# A minibinder for redoxin from Selenomonas sp. FOBRC6

The surface that this binder covers on redoxin from Selenomonas sp. FOBRC6 is made mainly of strands and neighbouring helices. It offers exposed backbone for hydrogen bonding and nonpolar side chains for packing, flanked by charged and polar groups.

Target sequence: MGTYSDQKESDDEAAKRGASADTAGAFAADFTLRDQYGVAHRFSDYRGHSVLLVFWATWCPDCMEELPDIEELYRTYQQTEGDMIILGVNTPNREPETDVDGITAFMEKNNYTFPTLMDEDGRVFDAYQIRTYPTVYFIGSDGRIKNCVKEVIHLEEMKRRMKQP

Starting binder, 64 residues: SLREYIRAVREVFKQTDDPEIAKAIREILTELINAEDNAVRRIRYYQLLREAHRAIERLEAAQQ

The predicted pose of the binder on its target:
Amino acid sequence: MGTYSDQKESDDEAAKRGASADTAGAFAADFTLRDQYGVAHRFSDYRGHSVLLVFWATWCPDCMEELPDIEELYRTYQQTEGDMIILGVNTPNREPETDVDGITAFMEKNNYTFPTLMDEDGRVFDAYQIRTYPTVYFIGSDGRIKNCVKEVIHLEEMKRRMKQP
Amino acid sequence: SLREYIRAVREVFKQTDDPEIAKAIREILTELINAEDNAVRRIRYYQLLREAHRAIERLEAAQQ
């Protein structure tokens, strides 16, 4: 079966590609969802911009570690008219998640201003195969998935991955 | 025209000292975005929406 060396290399390759391997190079699924302000976002409108999609939940402890960095990243690019778009995605009413108003109040309480899209029927979560939180997709300006990270990463690593070709 | 509208909105963001004016513009932009079928025009409105958010944050911070 696998030798120690074979298994180790396979595990290392899977870990590196696990952030991006199953979806790398594929076009990110298109969608239209409304954010906490009621604004409809059509994902295909963001062609020409790199996009960071963050799938998160209010009850998720690891998300609480990462969201402050997401907000800081959002404010950085908001001020520079940069080519980077930051979007959160949440599933209202999917137990134990609260409703849209509850998610919105949670964001206001914590001063999270980045737009979070409300996937009320779960179709975007399904299309992006979300099974753990947080899950972050890095999508290039051509609309192709560059990589997917299923672990907490910090601000400098987020910036590095956003700049990768 | 859209160009004139964008210029006028940006001037309001620069001139106003009242965050409620910026919030009102945010609400108008939300309705414009949600009704707009032309992608190029929607993208311009998204940009103005981000500018409105920055203005609201700046103006609310100044009132504290």

None of the binders here has been made or assayed, and all structures and binding effects are computed.

At the start, binder Thr30, Ile33 and Leu49 gather on target Val39, while binder Asn34 and Tyr46 hydrogen-bond to the strand backbone. Binder Arg42 and Glu57 form salt bridges with target Asp45 and Arg75, respectively. Each mutant is built from, and compared with, the working design, meaning the best so far.

Mutant 1. Modelling R50E with R54D suggests poorer binding to the target. In the binder's third helix, Arg50 grazes target Gln78 and Ile85, while Arg54 lies against Gln78 and hydrogen-bonds to its backbone. A carboxylate cannot donate that bond, which may contribute, although the mutant cannot be placed reliably on the target. The starting design stays.

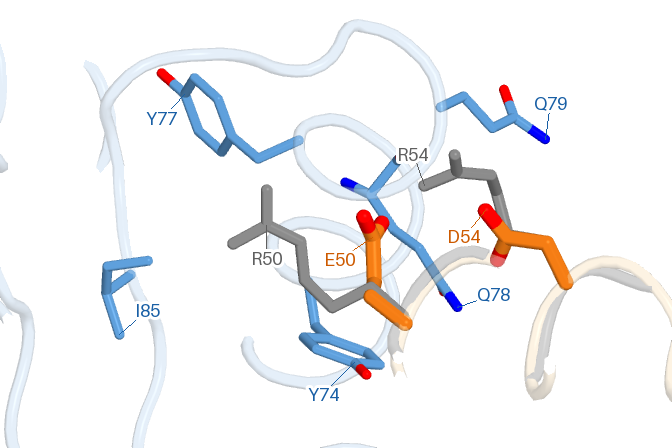
R50E and R54D overlaid on the earlier pose near target Tyr74, Gln78 and Ile85, with old side chains gray, new ones orange and target residues blue. In every panel, a dashed line is a polar contact in that particular model; only those that persist from model to model count as bonds in the text.

Mutant 2. Binding with N34S and R42Y is predicted to worsen. Binder Asn34, in the second helix, bonds to the backbone of target Gly38 and Ala40, and binder Arg42 pairs with target Asp45. Serine has less reach and tyrosine lacks the charge, so both links may suffer, though the new arrangement is uncertain. Neither change is kept.

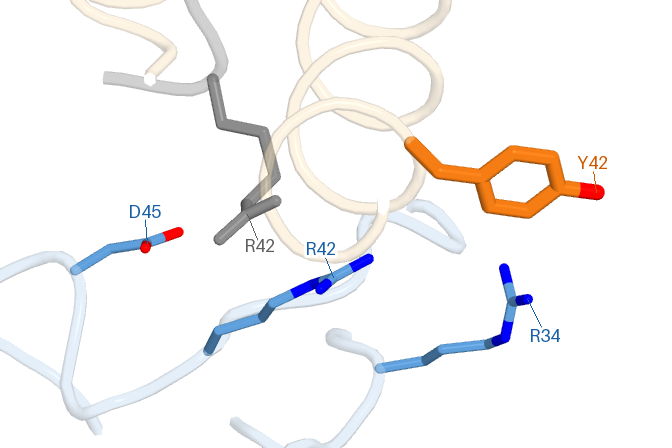
R42Y overlaid on the earlier pose, with target Arg34, Arg42 and Asp45.

Mutant 3. Should T30M and L49V be made, recognition of the target is expected to deteriorate. Binder Thr30 and Leu49 meet target Val39 from the second and third helices. Lengthening one and shortening the other plausibly spoils that fit, but no dependable pose is available to confirm it. Both changes are dropped.

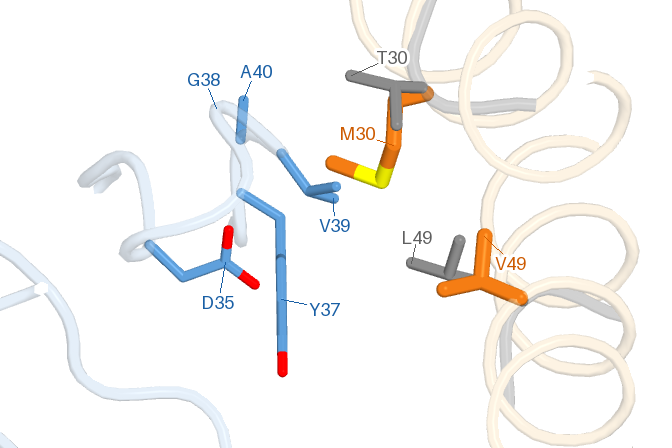
T30M and L49V overlaid on the earlier pose, with target Tyr37, Gly38 and Val39.

Mutant 4. For E36D with R54K, the computed effect on binding is a decrease. Binder Glu36, in a loop, only brushes target Arg42, whereas binder Arg54 engages target Gln78. Both charges are preserved, so length or hydrogen-bond geometry may matter, though the mutant's placement is unresolved. The working design stands.

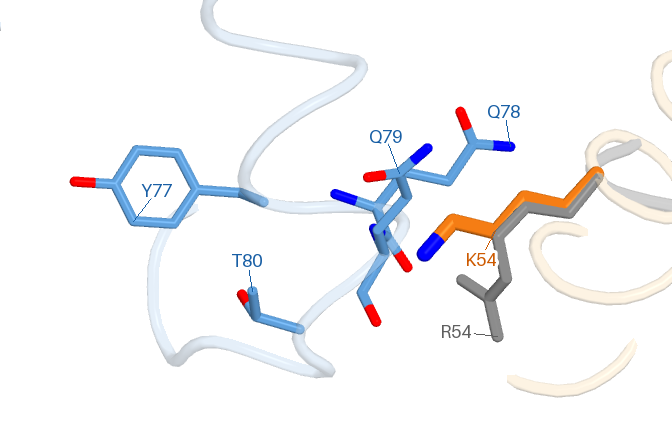
R54K overlaid on the earlier pose, with target Tyr77, Gln78 and Gln79.

Mutant 5. With the working design as the baseline, Q47N with H53Y lowers predicted affinity. Binder Gln47 has no lasting contact, while His53, further along the third helix, rests on target Tyr37. The larger ring may crowd this site, but there is no trustworthy pose to show it. The pair is set aside.

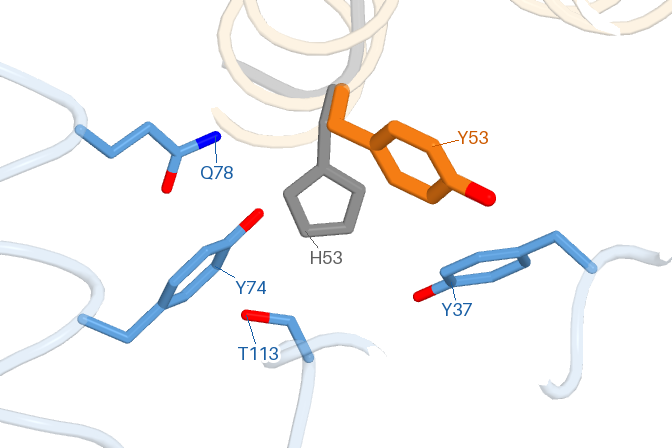
H53Y overlaid on the earlier pose, with target Tyr37, Tyr74 and Thr113.

Mutant 6. Modelling E36A with Y46E suggests roughly unchanged binding. Binder Tyr46 hydrogen-bonds to target Asp45 and the backbone of Ala40 and Arg42, and packs against target Asp45 and Tyr46. Its replacement instead lies on target Val39, and binder Ala36 makes no persistent contact. The binder docks differently, so the tie says little about glutamate in the original pose. Neither change is kept.

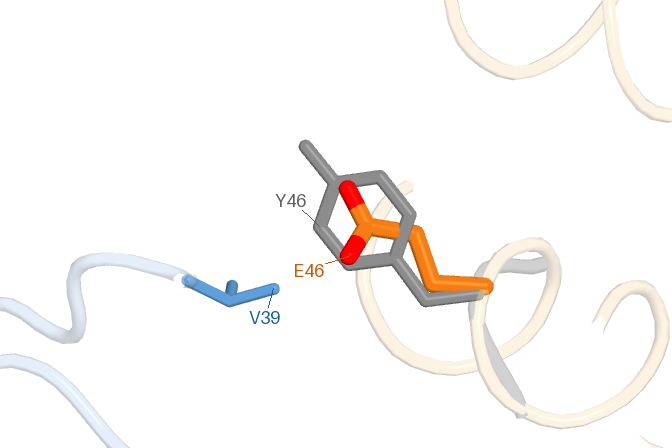
Y46E beside target Val39, with the old binder overlaid on the new pose.

Mutant 7. Binding with L49H and H53V is predicted to improve greatly. Binder His49 keeps the leucine's contact with target Val39 and adds Tyr37, while binder Val53 retains target Tyr37 and adds Thr113. Elsewhere, binder Thr30, Tyr46 and Arg50 gain packing on target Gly38, Val39 and Tyr74, respectively, though Tyr46 stops packing on target Asp45. Moving the ring one helical turn appears to seat the binder more snugly. The changes share the credit, and both enter the working design.

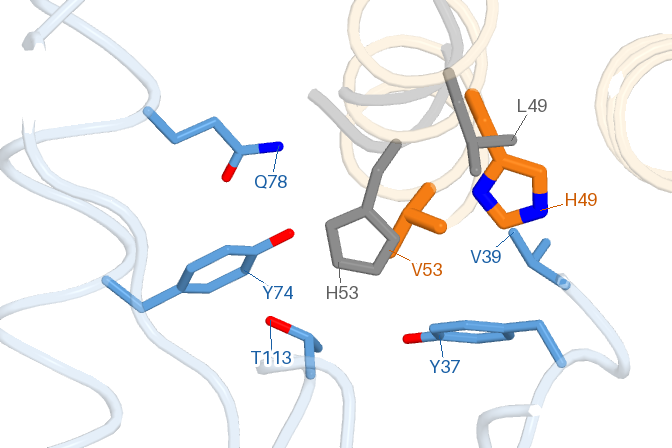
L49H and H53V with target Tyr37, Val39, Tyr74 and Thr113.

Mutant 8. Should I33V and R50N be made, recognition is expected to continue much as before. Binder Val33 still covers target Val39. Binder Asn50 stays against target Gln78 but loses a backbone hydrogen bond there, and bonds to target Tyr74 instead of packing on it. Binder Tyr46 trades target Ala40 and Tyr46 for His41. Gains and losses seem to balance, and the working design stays.

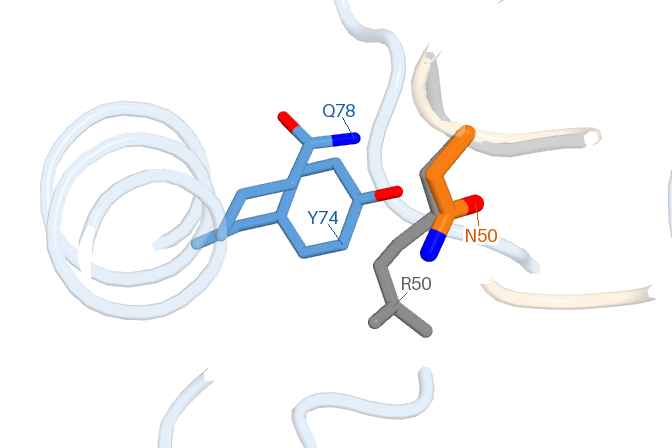
R50N with target Tyr74 and Gln78.

Mutant 9. For A39M with R54A, the calculation gives a decrease in binding. Binder Arg54 now lies along target Arg75, Gln78 and Thr113, hydrogen-bonding to Gln78 and Thr113, whereas alanine scarcely reaches Gln78. Binder Met39 turns a marginal touch on target Asp45 into packing, apparently without making up the loss. Both changes are discarded.

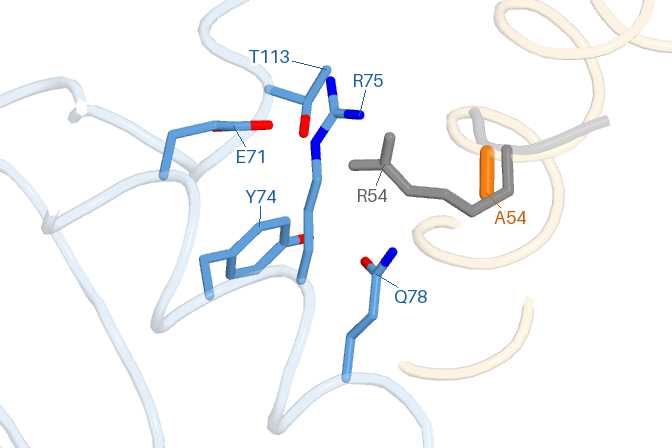
R54A with target Arg75, Gln78 and Thr113.

Mutant 10. Relative to the working design, Y46L with R54T sharply lowers predicted affinity. The binder adopts another pose, in which its Leu46 meets target Tyr37 and Val39 without the tyrosine's hydrogen bonds to target Ala40 and Asp45. Binder Thr54 sustains none of the arginine's contacts. Altering both sites may unseat the third helix, and the mutant is not retained.

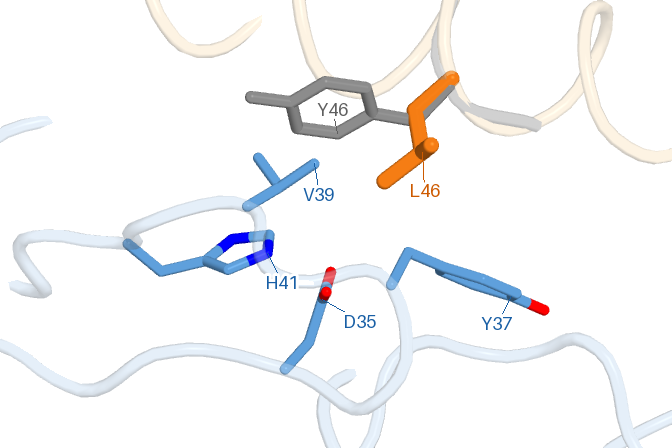
Y46L with target Tyr37, Val39 and His41, the old binder overlaid on the new pose.

Mutant 11. Modelling Q47K with R50Q suggests better binding. Binder Gln50 hydrogen-bonds to target Tyr74 and remains against Gln78. Binder Lys47 gives up a hydrogen bond to target Glu81 and merely skims that region. Binder Arg26 reaches target Tyr37, and binder Tyr46 leaves target Ala40 and Tyr46 for His41. The Tyr74 bond may help, but asparagine also makes it in mutant 8 without a net gain, so it is not a full explanation. Both changes are carried forward.

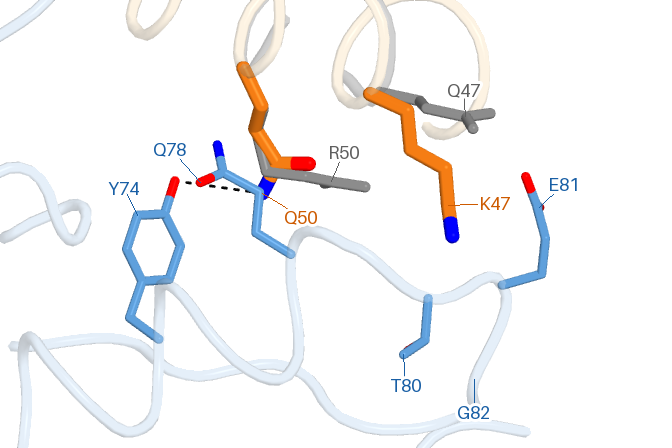
R50Q and Q47K with target Tyr74, Gln78, Glu81 and Gly82.

Mutant 12. Binding with D37Y and V53Y is predicted to worsen greatly. Binder Asp37 sits in a loop with no regular partner, while binder Val53 fits against target Tyr37 and Thr113. As in mutant 5, tyrosine at 53 comes with an uncertain pose, suggesting limited room, though the loop change may also cost. Neither is kept.

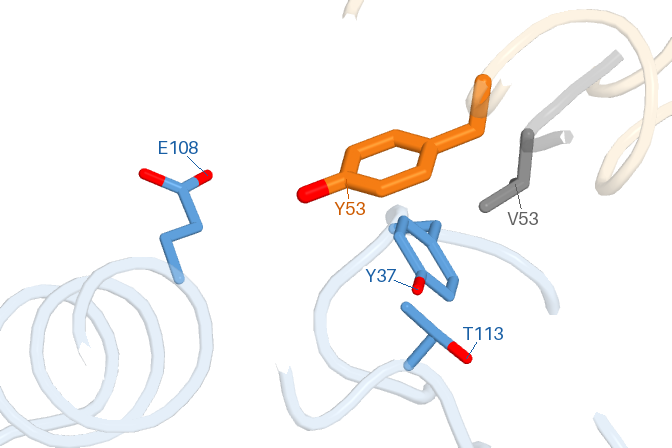
V53Y with target Tyr37, Glu108 and Thr113.

Mutant 13. Should N34Y and E57N be made, recognition is expected to deteriorate severely. Binder Tyr34 loses the asparagine's bonds to the backbone of target Gly38 and Ala40 and only grazes target Arg34. Binder Asn57 forfeits the salt bridge to target Arg75 and just reaches Thr113. Either polar loss could explain the fall, and the pair is dropped.

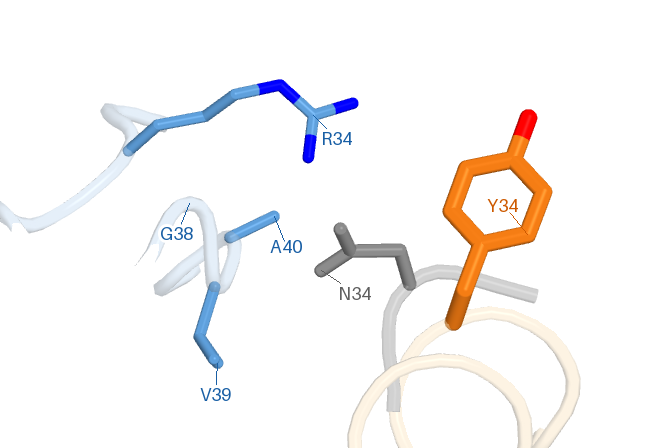
N34Y with target Arg34, Gly38, Val39 and Ala40.

Mutant 14. For I33S with A39M, the computed effect on binding is a large decrease. Binder Ile33 covers target Val39, and binder Ala39 lightly touches target Asp45. In the mutant the pose shifts and neither new residue holds a contact. Since valine is tolerated at 33, the loss of nonpolar bulk there is a likely contributor. The working design stands.

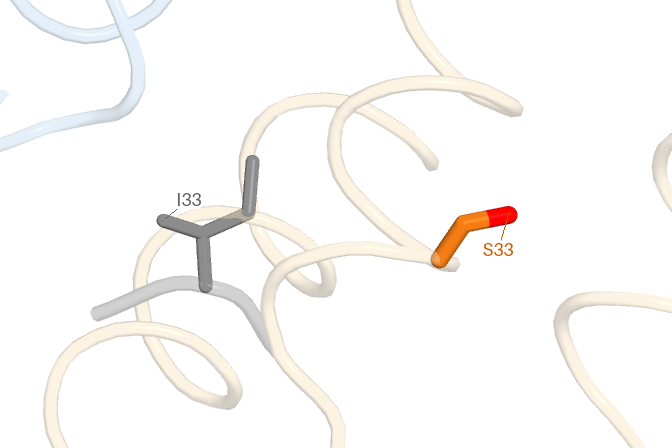
I33S with the old binder overlaid on the new pose and no target residue near enough to draw.

Mutant 15. Against the working design, R42A with E57L greatly lowers predicted affinity. The changes remove the binder's charged partners for target Asp45 and Arg75, near opposite ends of the third helix, and no reliable pose remains. Any relief of repulsion between binder Arg42 and target Arg42 seems too small to compensate. Neither change is kept.

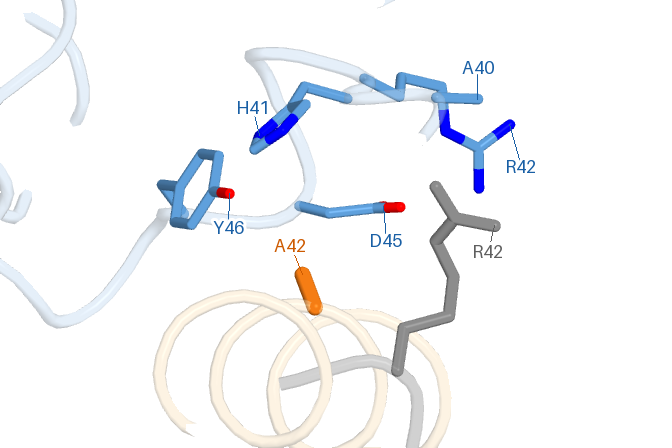
R42A with target Ala40, Arg42 and Asp45.

Mutant 16. Modelling I43L with R54Q suggests poorer binding. Binder Leu43 packs against target Asp45 and Tyr46, which isoleucine only brushes. Binder Gln54 keeps the hydrogen bonds to target Gln78 and Thr113 and removes a like-charge encounter with target Arg75, but also loses the packing there. These contacts do not readily explain the decline. The mutant is set aside.

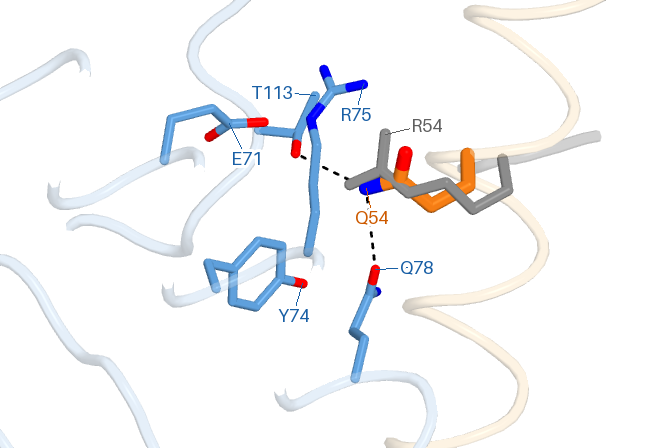
R54Q with target Arg75, Gln78 and Thr113.

Mutant 17. Binding with T30P and E57L is predicted to worsen greatly. Binder Thr30 rests on target Gly38 and Val39, and proline, lacking a backbone NH, may distort the second helix there. Binder Leu57 cannot form the salt bridge to target Arg75. Without a credible pose, both explanations remain inferences. The changes are discarded.

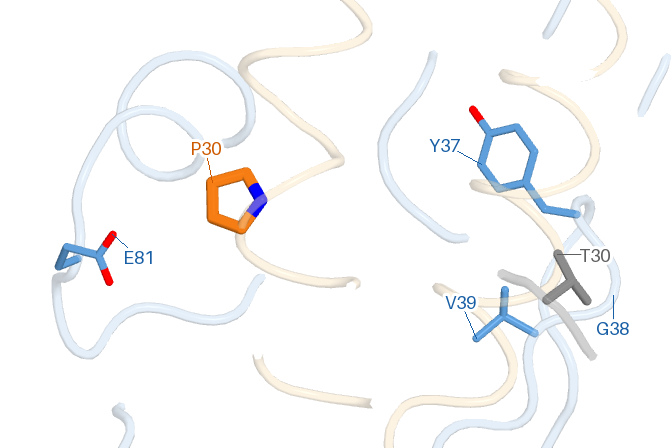
T30P overlaid on the earlier pose, with target Tyr37, Gly38 and Val39.

Mutant 18. Should Y46F and V53L be made, recognition is expected to deteriorate. Binder Phe46 keeps target His41 but loses Val39, and binder Leu53 keeps target Tyr37 but loses Thr113. This thinner packing may outweigh gains elsewhere, including a salt bridge from binder Asp37 to target Arg42. The working design stays.

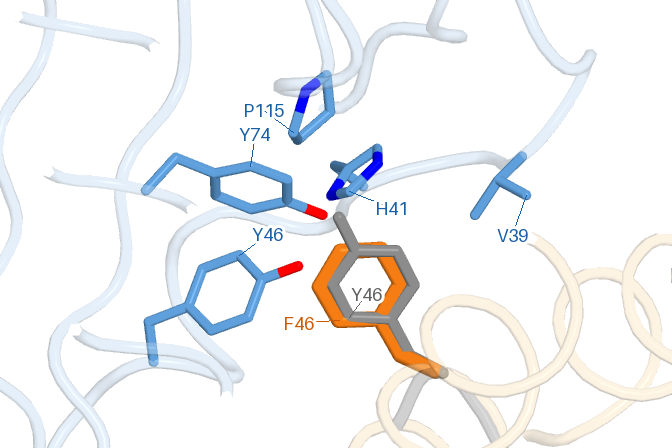
Y46F with target Val39, His41 and Tyr46.

Mutant 19. For V40P with Y46I, the computed effect on binding is an increase. Binder Ile46, like the tyrosine, spans target Val39 and His41. Binder position 40 has no stable contact before or after, and lies near the start of the third helix, where proline is usually tolerated. Binder Asp37 gains a salt bridge to target Arg42 and binder Gln50 packs on target Tyr74, while binder Arg26 leaves target Tyr37. Mutant 18 shows the same shifts, so the difference may lie in keeping the packing at 46 and 53. Both changes are adopted, with their separate effects unknown.

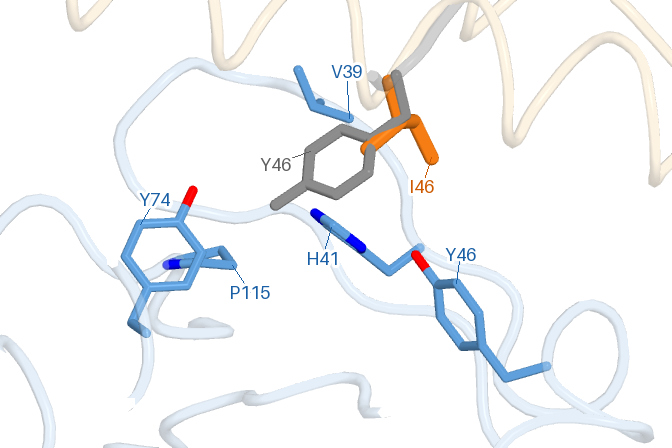
Y46I with target Val39, His41 and Tyr46.

The best design overall is mutant 19, which carries V40P, Y46I, Q47K, L49H, R50Q and H53V and is predicted to bind far better than the start.

Final sequence: SLREYIRAVREVFKQTDDPEIAKAIREILTELINAEDNAPRRIRYIKLHQEAVRAIERLEAAQQ

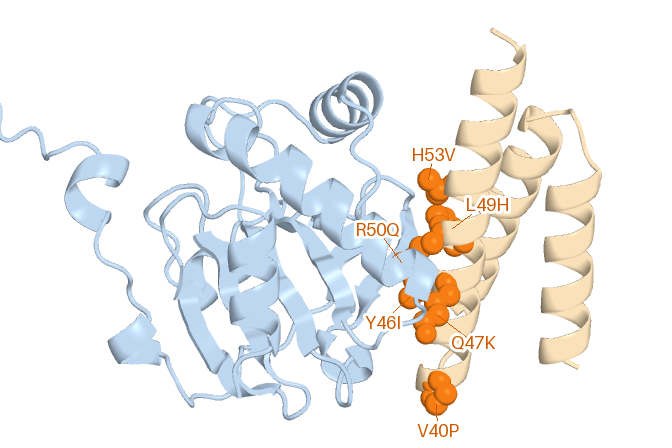
The final complex, with the target pale blue, the binder pale orange and side chains that differ from the start as orange spheres.

Because the changes come in pairs, the preference at any one position is an inference. At the centre, the predictions favor close packing over target Tyr37, Val39 and His41. The binder supplies this with threonine at 30, a branched nonpolar residue at 33, isoleucine at 46, and histidine at 49 paired with a compact valine at 53. Around this patch they favor polar partners: binder Asn34 for the strand backbone, binder Gln50 for target Tyr74, binder Arg54 for target Gln78 and Thr113, and binder Arg42 and Glu57 for salt bridges to target Asp45 and Arg75.

The predictions count against binders with larger residues at 53, serine at 33, or methionine or proline at 30, and against every tried replacement of Asn34, Arg42, Arg54 or Glu57. Nonpolar character at 46 is no guarantee, since the leucine and phenylalanine mutants both lose ground. The favored binder fits its central side chains to the strands while keeping the surrounding hydrogen bonds and salt bridges.